# Fitting a minibinder to the helices of FlgN

A protein surface that mixes hydrocarbon with charge poses a chemical problem: a binder has to cover the greasy side chains without cutting the charged ones off from water or a partner. This site on the FlgN protein of *Alkalibacterium* is such a surface, with leucines and valines lying among glutamates, lysines and serines.

Target sequence: MTKTEQVIDQLTQLKKLLEKEKAILINNQGSELAQVLREKEELLVSLSAFSEEGVDLKQLSSLSREVKALQETNLMLTEQSIRYTETMLEHIKKSAKQNHTYSKKGTFDQTKKSALVDQSL

Starting minibinder, 63 residues: SRMSPRRRRRLREIARRRGVPEDVASVAILILVAAGDDAPDSDESLREILATFYGIPPEAIPP

Predicted complex (target, then binder):
């Protein structure tokens, strides 16, 4: 395989991982995120062996735009999940401050509809 | 359009100052150049991109 073909193959695999990551973030399936991120890191290491020298960038153009767009989307989804988690923690702190006599057992079944809270674990 | 050598050097310098591996910065440069887009203009944009590629929260990347 040429260098250009090898890079196309690696970027295609990265695109598939980014699509999987997007689905995990949308569906609040944070327990599956760690494995996808490890696979992505391995692909980034493999891709880093290639420079723009000796690679036909014109053949990569469409695929690279798709990867970039997916990355931007996943970054936005990750930021929204972090902000949501921070907001929920602040509300929990306010409730605990105001109601010291309440049992914590009755206030912390929040896994339903929580977006990306499990991903922080 | 191609990213200038000056812009590439700036992106590598930002990654180095933030303690981001050069491997991640090299992949980001390759993707941006191949896509025909300009390099990210700010340290915050680069940090956000690297966080996505690494799969870690942006605040985990050193300032």
């Amino acid at each position: 395989m040429t260098k250009t073909e090898q890079v196309i193959d690696q970027l295609t695999q990265l695109k598939k991982l980014l699509e999987k990551e997007k689905a995990i973030l949308i569906n609040n399936q944070g327990s599956e995120l760690a494995q996808v991120l490890r696979e992505k890191e391995e692909l980034l290491v493999s891709l880093s062996a290639f420079s723009e020298e000796g690679v036909d960038l014109k053949q990569l153009s469409s695929l690279s735009r798709e990867v970039k767009a997916l990355q931007e989307t996943n970054l936005m989804l990750t930021e929204q999940s972090i902000r949501y988690t921070e907001t929920m923690l602040e509300h929990i702190k306010k409730s605990a401050k105001q109601n010291h006599t309440y049992s914590k057992k009755g206030t912390f079944d929040q896994t339903k509809k929580s977006a990306l809270v499990d991903q922080s674990l | 359009s191609r990213m200038s050598p000056r812009r590439r050097r700036r992106l590598r310098e930002i990654a180095r100052r933030r303690g981001v591996p050069e491997d991640v910065a090299s992949v980001a440069i390759l993707i941006l150049v191949a896509a025909g887009d300009d390099a990210p203009d700010s340290d915050e944009s680069l940090r956000e991109i690297l966080a996505t590629f690494y799969g870690i929260p942006p605040e985990a990347i050193p300032p």

All structures and binding outcomes here are computed rather than measured.

At the start, the binder's second helix lies against target residues including Leu44, Leu47, Ser48 and Ser64, while its third reaches Gln71 and Leu75. Binder Arg8 and Asp37 form salt bridges with target Glu52 and Lys68, respectively. Each round mutates the working design, the best so far, and is compared with it.

## Round 1: Glu48Leu + Ile49Met

Glu48Leu + Ile49Met is evaluated for its effect on binding, and the predicted call is neutral. In the third helix, binder Glu48 rests on target Leu75 near the like-charged Glu79, and binder Ile49 grazes target Gln71 and Leu75. Removing the acid might ease repulsion, but no benefit shows, and the variant has no reliable modelled position. Neither mutation is kept.

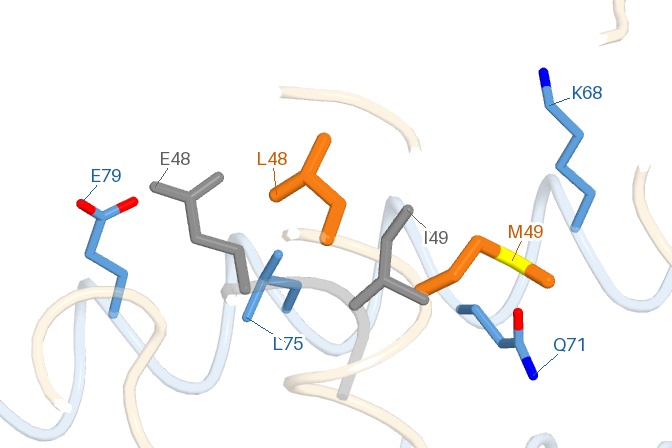
Glu48Leu + Ile49Met, with old side chains in gray, new ones in orange, and target Lys68, Gln71, Leu75 and Glu79 in blue. Only one of the repeated predictions is pictured each time, with dashes for its possible hydrogen bonds; the description keeps to bonds found in a majority of the models.

## Round 2: Leu30Gln + Ala34Leu

With Leu30Gln + Ala34Leu, the binder is predicted to rank below the working design. The original second-helix residues touch target Glu52 and Leu60, respectively. One mutation adds polarity and the other bulk, and with the new geometry uncertain, either could be responsible.

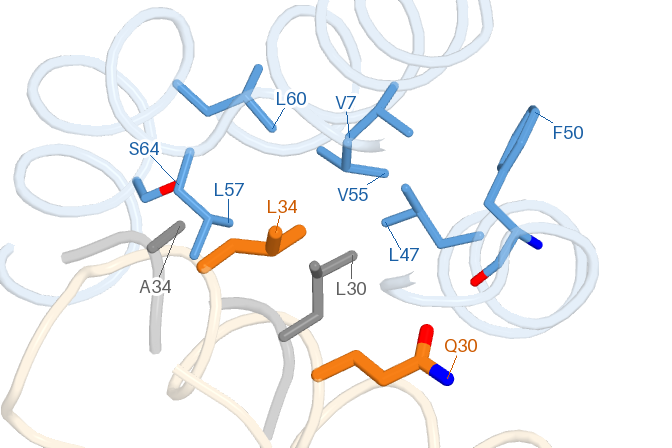
Leu30Gln + Ala34Leu near target Val7, Phe50, Leu57 and Leu60.

## Round 3: Val27Ile

For the Val27Ile variant, we'd expect weaker binding than the working design's. Binder Val27, in the second helix, nestles among target Leu44, Leu47 and Ser48. Isoleucine adds just one methylene group, which suggests a snug fit, although the variant cannot be placed reliably.

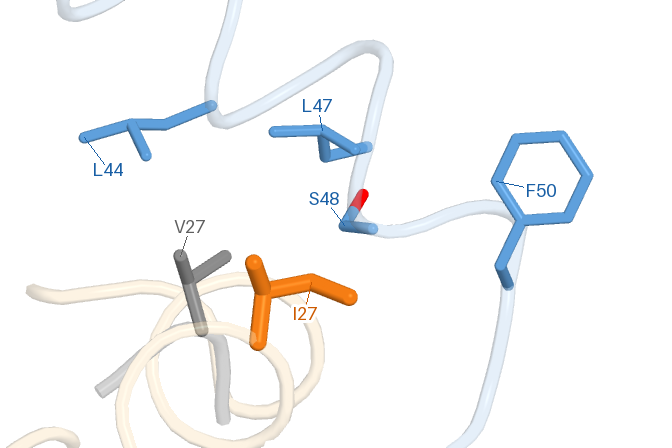
Val27Ile beside target Leu44, Leu47, Ser48 and Phe50.

## Round 4: Leu30Pro + Tyr54Glu

Taken as a pair, Leu30Pro + Tyr54Glu appears to disfavor predicted binding. Binder Leu30 meets target Glu52, and Tyr54, in the binder's third helix, leans on target Glu41. The new contacts are unresolved, but proline may distort its helix, and glutamate may set acid against acid.

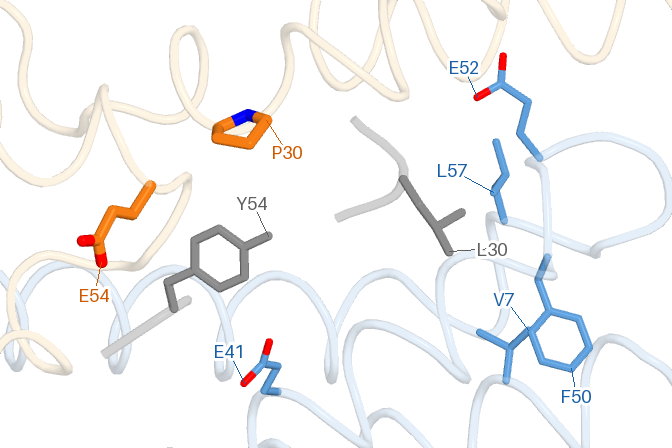
Leu30Pro + Tyr54Glu laid onto the earlier design's pose, near target Val7, Glu41 and Glu52.

## Round 5: Ala35Gln + Glu48Tyr

The Ala35Gln + Glu48Tyr variant is expected to bind the target less well. Binder Ala35, in the second helix, sits against target Ser64 and Arg65, where glutamine may lack room. The tyrosine replaces a contact with target Leu75, however, and no dependable structure separates the two effects.

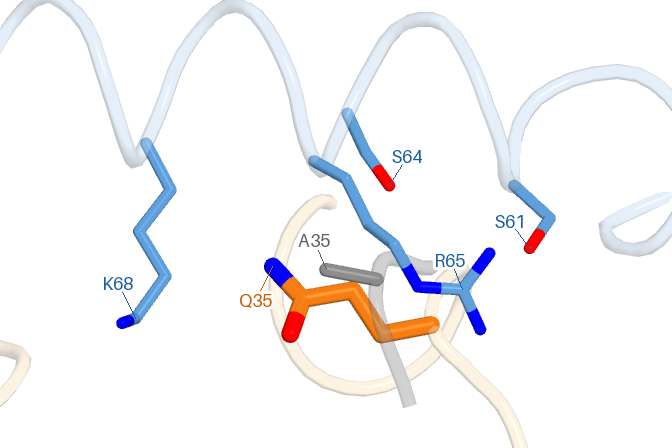
Ala35Gln beside target Ser61, Ser64, Arg65 and Lys68.

## Round 6: Ala34Gln + Glu48Gln

When Ala34Gln + Glu48Gln is evaluated, the computed call is unfavorable. The pair enlarges the alanine facing target Leu60 and neutralizes the acid near target Glu79. Any relief from repulsion seems to be outweighed, though where the glutamines settle is unclear.

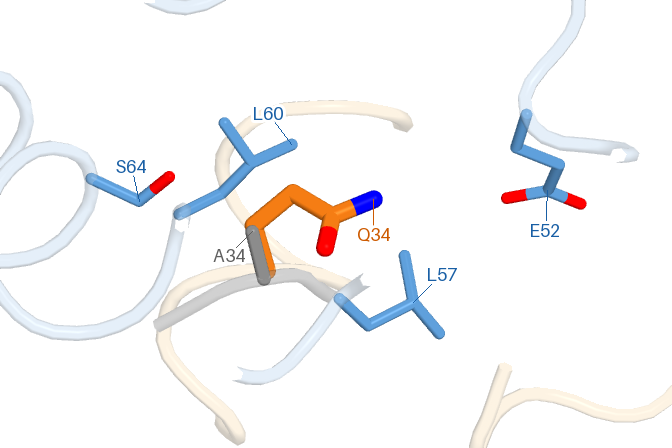
Ala34Gln near target Glu52, Leu57, Leu60 and Ser64.

## Round 7: Ala34Gln

With Ala34Gln alone, the binder again ranks below the working design in prediction, so this mutation needs no partner to do harm. The pose is uncertain, but a long polar side chain plausibly suits target Leu60 less than a methyl group does. The starting sequence remains the working design.

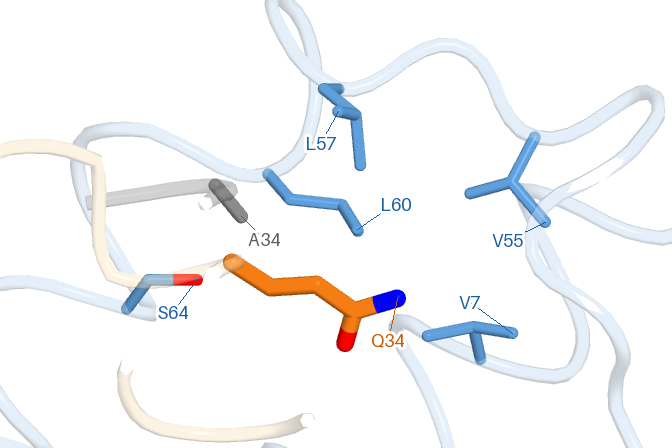
Ala34Gln among target Val7, Val55, Leu57, Leu60 and Ser64.

## Round 8: Asp23Tyr

For the Asp23Tyr variant, we'd expect far stronger binding than the working design's. Binder Asp23, in the second helix, touches and hydrogen-bonds to target Ser48. Tyrosine instead lies across target Glu41, Leu44 and Val45, with a hydrogen bond to Glu41. Its ring probably covers hydrocarbon that a short, charged side chain cannot.

The binder also shifts: its Thr52 meets target Glu72 and its Pro57 reaches target Glu79 and Ile82, while its Phe53 leaves target Leu44. This variant becomes the working design.

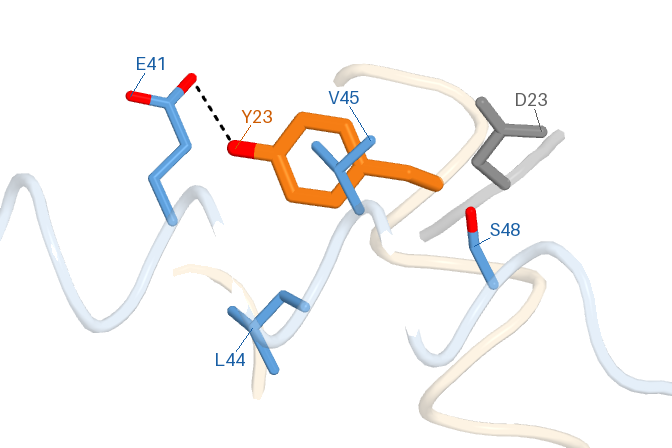
Asp23Tyr beside target Glu41, Leu44, Val45 and Ser48.

## Round 9: Ala35Arg

Taken on its own, Ala35Arg appears to disfavor predicted binding strongly. A long cation replaces the methyl group against target Ser64 and Arg65. No trustworthy pose emerges, but crowding is a reasonable inference, perhaps compounded by repulsion from target Arg65 and Lys68.

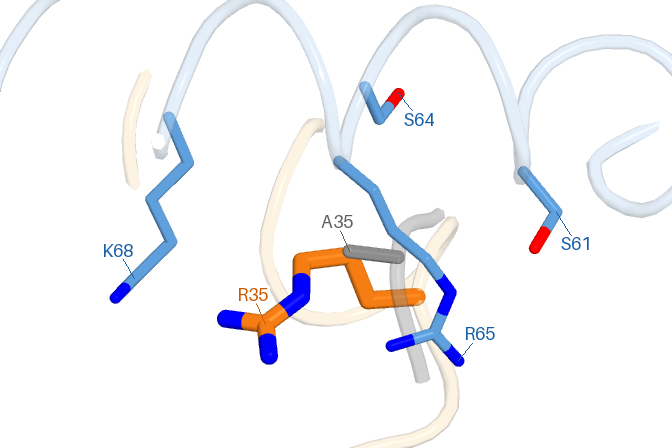
Ala35Arg near target Ser61, Ser64, Arg65 and Lys68.

## Round 10: Val27Leu + Ile31Tyr

The Val27Leu + Ile31Tyr variant is predicted to bind far worse. Leucine keeps valine's contact with target Leu44 but loses Leu47 and Ser48. One helical turn along, binder Ile31 touches target Leu11 and Ser64, whereas tyrosine lies on Ser64, Arg65 and Lys68.

The binder moves, and its Phe53 gains a backbone hydrogen bond to target Gln71. However, its Ala35 leaves target Ser64, and target Lys68 loses both binder Leu32 and the salt bridge from Asp37. The added bulk may unseat the second helix.

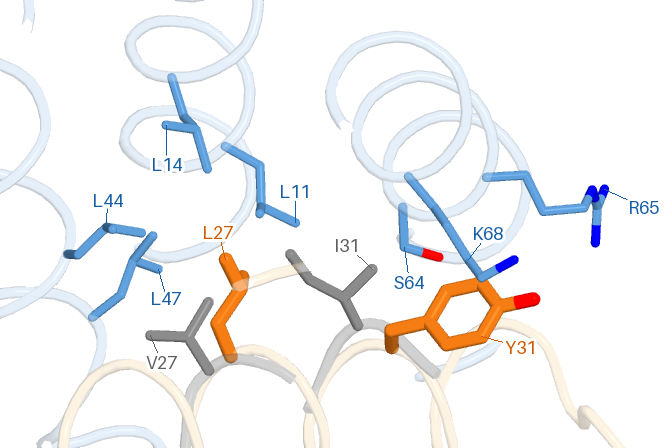
Val27Leu + Ile31Tyr among target Leu11, Leu44, Leu47, Ser64 and Lys68.

## Round 11: Ser26Thr + Leu30Ile

Ser26Thr + Leu30Ile is evaluated, and the predicted effect on binding is unfavorable. Serine and threonine at binder position 26 both touch target Ser48. Binder Leu30 skims target Val7, Leu47, Phe50, Ser51 and Glu52, and isoleucine no longer reaches Val7 or Ser51. These small differences do not clearly explain the result.

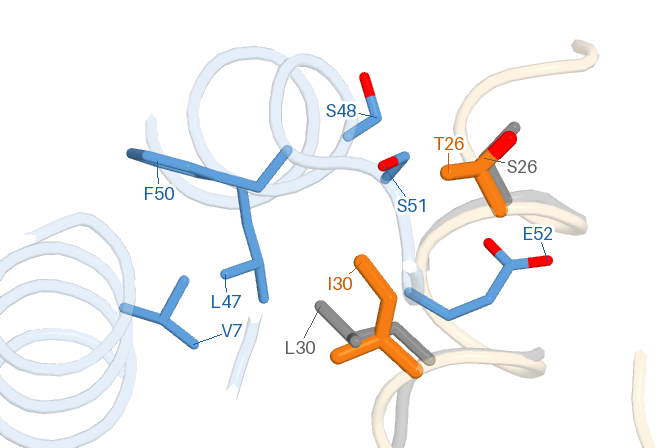
Ser26Thr + Leu30Ile near target Val7, Leu47, Ser48 and Phe50.

## Round 12: Glu59Asp

With Glu59Asp, the binder is expected to rank alongside the working design. Shortening this loop residue withdraws its charge from target Glu79, but binder Ala34 loses a backbone hydrogen bond to target Ser61. The effects may cancel or may both be minor, and Glu59 stays.

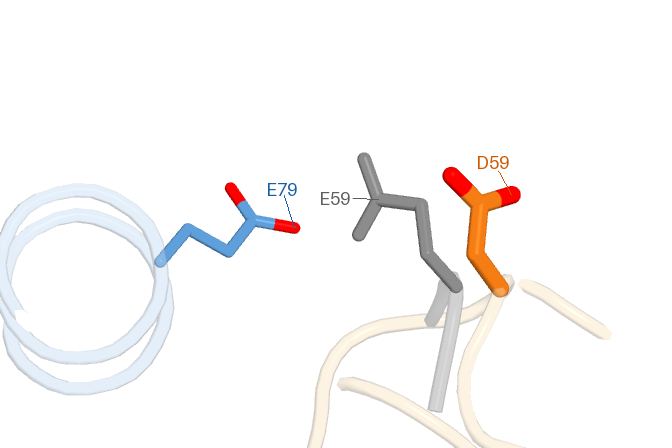
Glu59Asp with target Glu79.

## Round 13: Ile14Phe + Leu46Met

For the Ile14Phe + Leu46Met variant, we'd expect stronger binding than the working design's. These positions, in the first and third helices, make no lasting contact with the target before or after. Binder Phe53 gains a backbone hydrogen bond to target Gln71, possibly through repacking within the binder, though the contacts leave the cause open. Both mutations are carried forward.

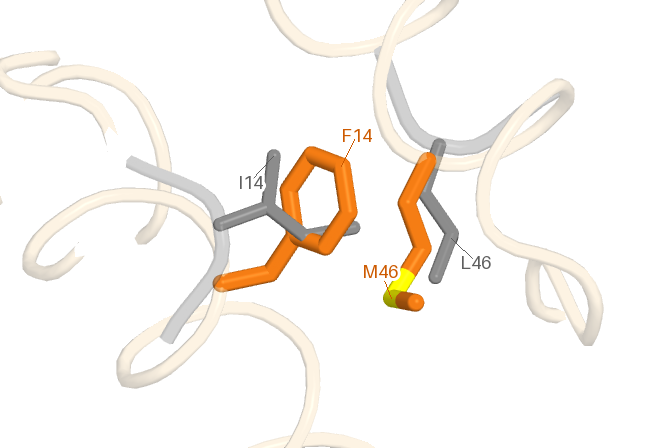
Ile14Phe + Leu46Met, with no target residue close enough to draw.

## Round 14: Arg8Lys + Leu30Phe

Taken together, Arg8Lys + Leu30Phe appears to favor predicted binding. Lysine preserves the first helix's salt bridge to target Glu52, without arginine's additional packing. Where leucine only brushes target Val7 and Leu47, phenylalanine settles against Val7, Phe50, Ser51 and Leu60. Filling this largely hydrophobic patch is the likelier explanation, although neither mutation is tested alone.

Elsewhere, binder Ile31 gains contact with target Lys68, and binder Phe53 with target Gln71. Binder Val33 trades target Leu57 for Glu52, and binder Ala34 leaves target Leu60. The pair joins the working design.

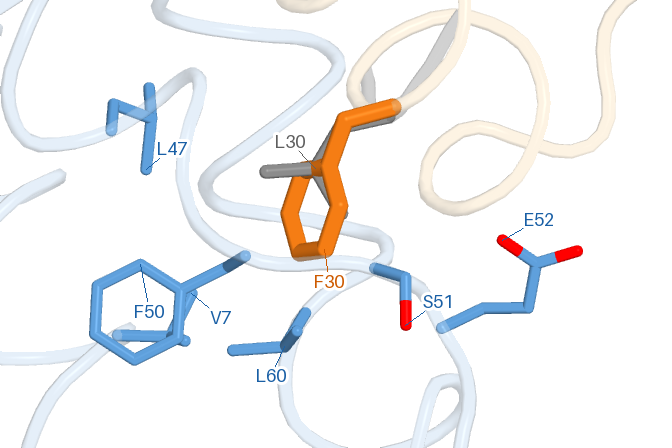
Leu30Phe among target Val7, Leu47, Phe50, Ser51, Glu52 and Leu60.

## Round 15: Arg2Tyr

The Arg2Tyr variant is predicted to bind about as well as the working design. Binder Arg2, in a loop, forms a salt bridge with target Glu52, while tyrosine finds no stable partner. The bridge may be dispensable because binder Lys8 pairs with the same acid. Arg2 stays.

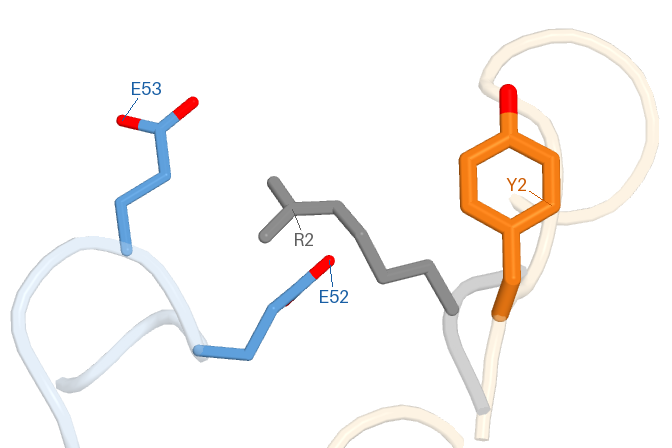
Arg2Tyr with target Glu52 and Glu53.

## Round 16: Ala35Glu

Ala35Glu is evaluated for its effect on binding, and the computed call is unfavorable. Glutamate still touches target Ser64 and adds a salt bridge to Lys68, but gives up alanine's packing and backbone hydrogen bond with Arg65. Binder Leu32 and Asp37 also stop resting against target Lys68. Since both charges fare poorly at position 35, size is probably the problem.

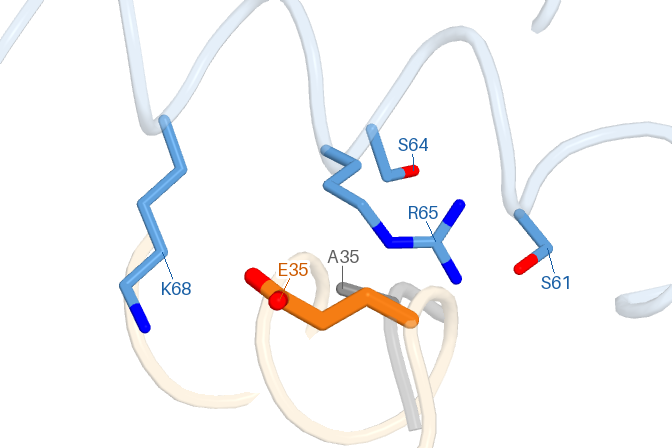
Ala35Glu beside target Ser61, Ser64, Arg65 and Lys68.

## Round 17: Ile31Glu + Ile56Tyr

With Ile31Glu + Ile56Tyr, the binder is predicted to rank far below the working design. Binder Ile31 lies against target Ser64 and Lys68, whereas glutamate keeps only Ser64, adding a hydrogen bond to it. Binder loop position 56 grazes target Leu75 either way.

Although binder Tyr23 regains a lapsed hydrogen bond to target Glu41, binder Leu32 loses target Lys68, and binder Ala35 loses target Ser64 and Arg65. The polar gains apparently cannot replace that packing.

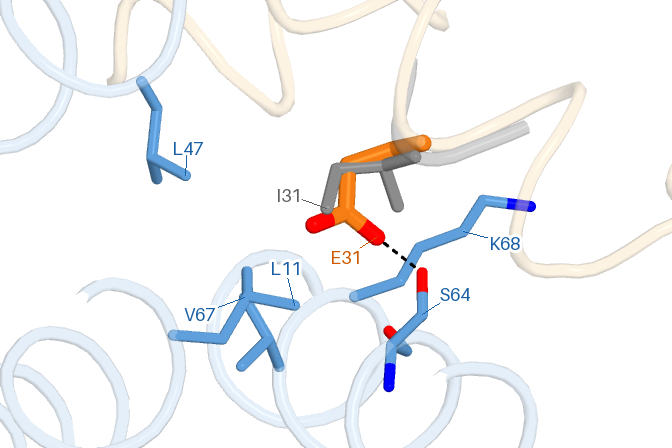
Ile31Glu among target Leu11, Leu47, Ser64, Val67 and Lys68.

## Round 18: Gly55Leu

For the Gly55Leu variant, we'd expect much weaker binding than the working design's. The loop glycine lightly touches target Leu75, while leucine rests on target Lys40. Binder Tyr23 recovers its hydrogen bond to target Glu41, but binder Leu32 and Phe53 both lose target Lys68. Glycine may permit a backbone turn that leucine strains.

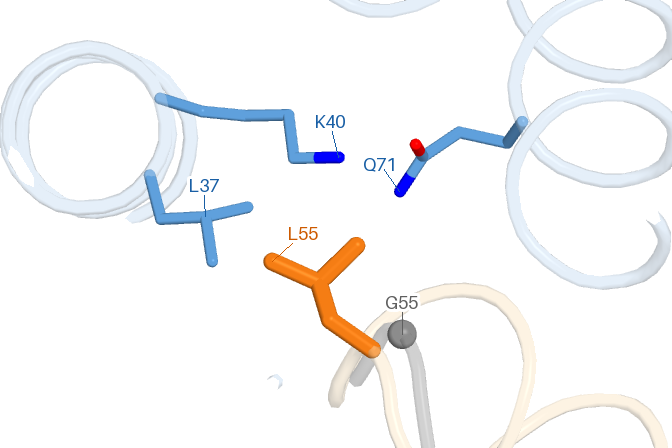
Gly55Leu near target Leu37, Lys40 and Gln71.

## Round 19: Ile56Tyr

Taken on its own, Ile56Tyr appears to disfavor predicted binding. Both side chains merely brush target Leu75, so the contacts offer no explanation. The loss is smaller than in round 17, suggesting that Ile31Glu adds a cost of its own.

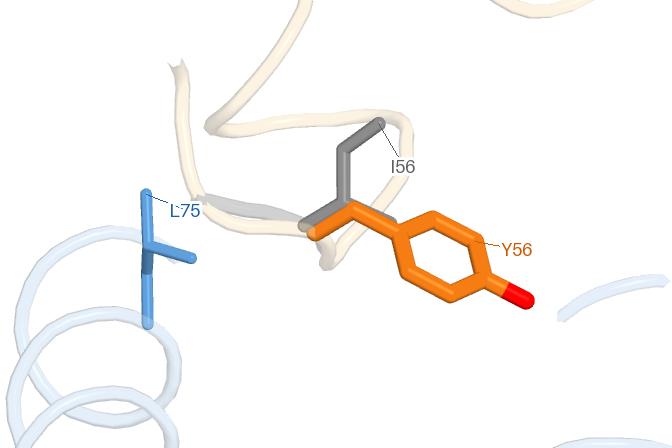
Ile56Tyr beside target Leu75.

## The resulting design

The best design comes from round 14 and carries Arg8Lys + Ile14Phe + Asp23Tyr + Leu30Phe + Leu46Met. It is predicted to bind far better than the start, with a confidently modelled interface.

Final sequence: SRMSPRRKRRLREFARRRGVPEYVASVAIFILVAAGDDAPDSDESMREILATFYGIPPEAIPP

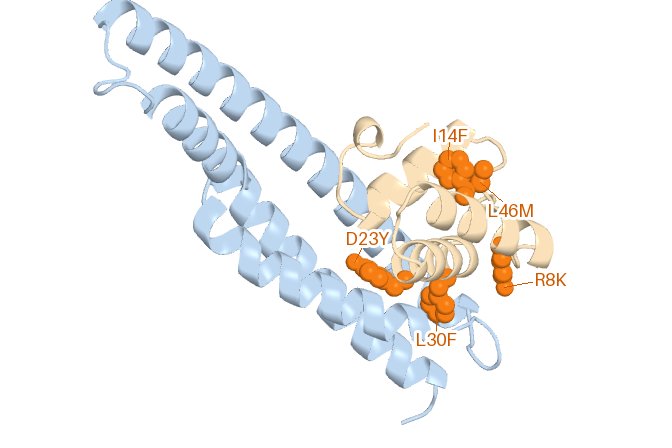
The whole final complex, with the target in pale blue, the binder in pale orange and side chains that differ from the start as orange spheres.

## What this target wants from a binder

The predictions favor a second helix with aromatic rings on two hydrophobic patches. Binder Tyr23 covers target Leu44 and Val45 and gives the largest gain. Binder Phe30, tested only alongside Lys8, covers target Val7, Phe50 and Leu60. Away from the interface, the binder's Phe14 and Met46 are favored as a pair.

Around the rings, the predictions favor compact, nonpolar binder residues: Val27, Ile31, Ala34 and Ala35. Binder Lys8 and Asp37 supply charges opposite to target Glu52 and Lys68, while binder Thr52 and Phe53 hold the third helix against target Gln71.

They disfavor extra bulk at binder positions 27, 34 and 35, leucine at 55, tyrosine at 56, and probably a ring or an acid at 31. Several poorly ranked variants gain a hydrogen bond or salt bridge while losing the packing around target Lys68, so a new contact is best judged together with what it displaces.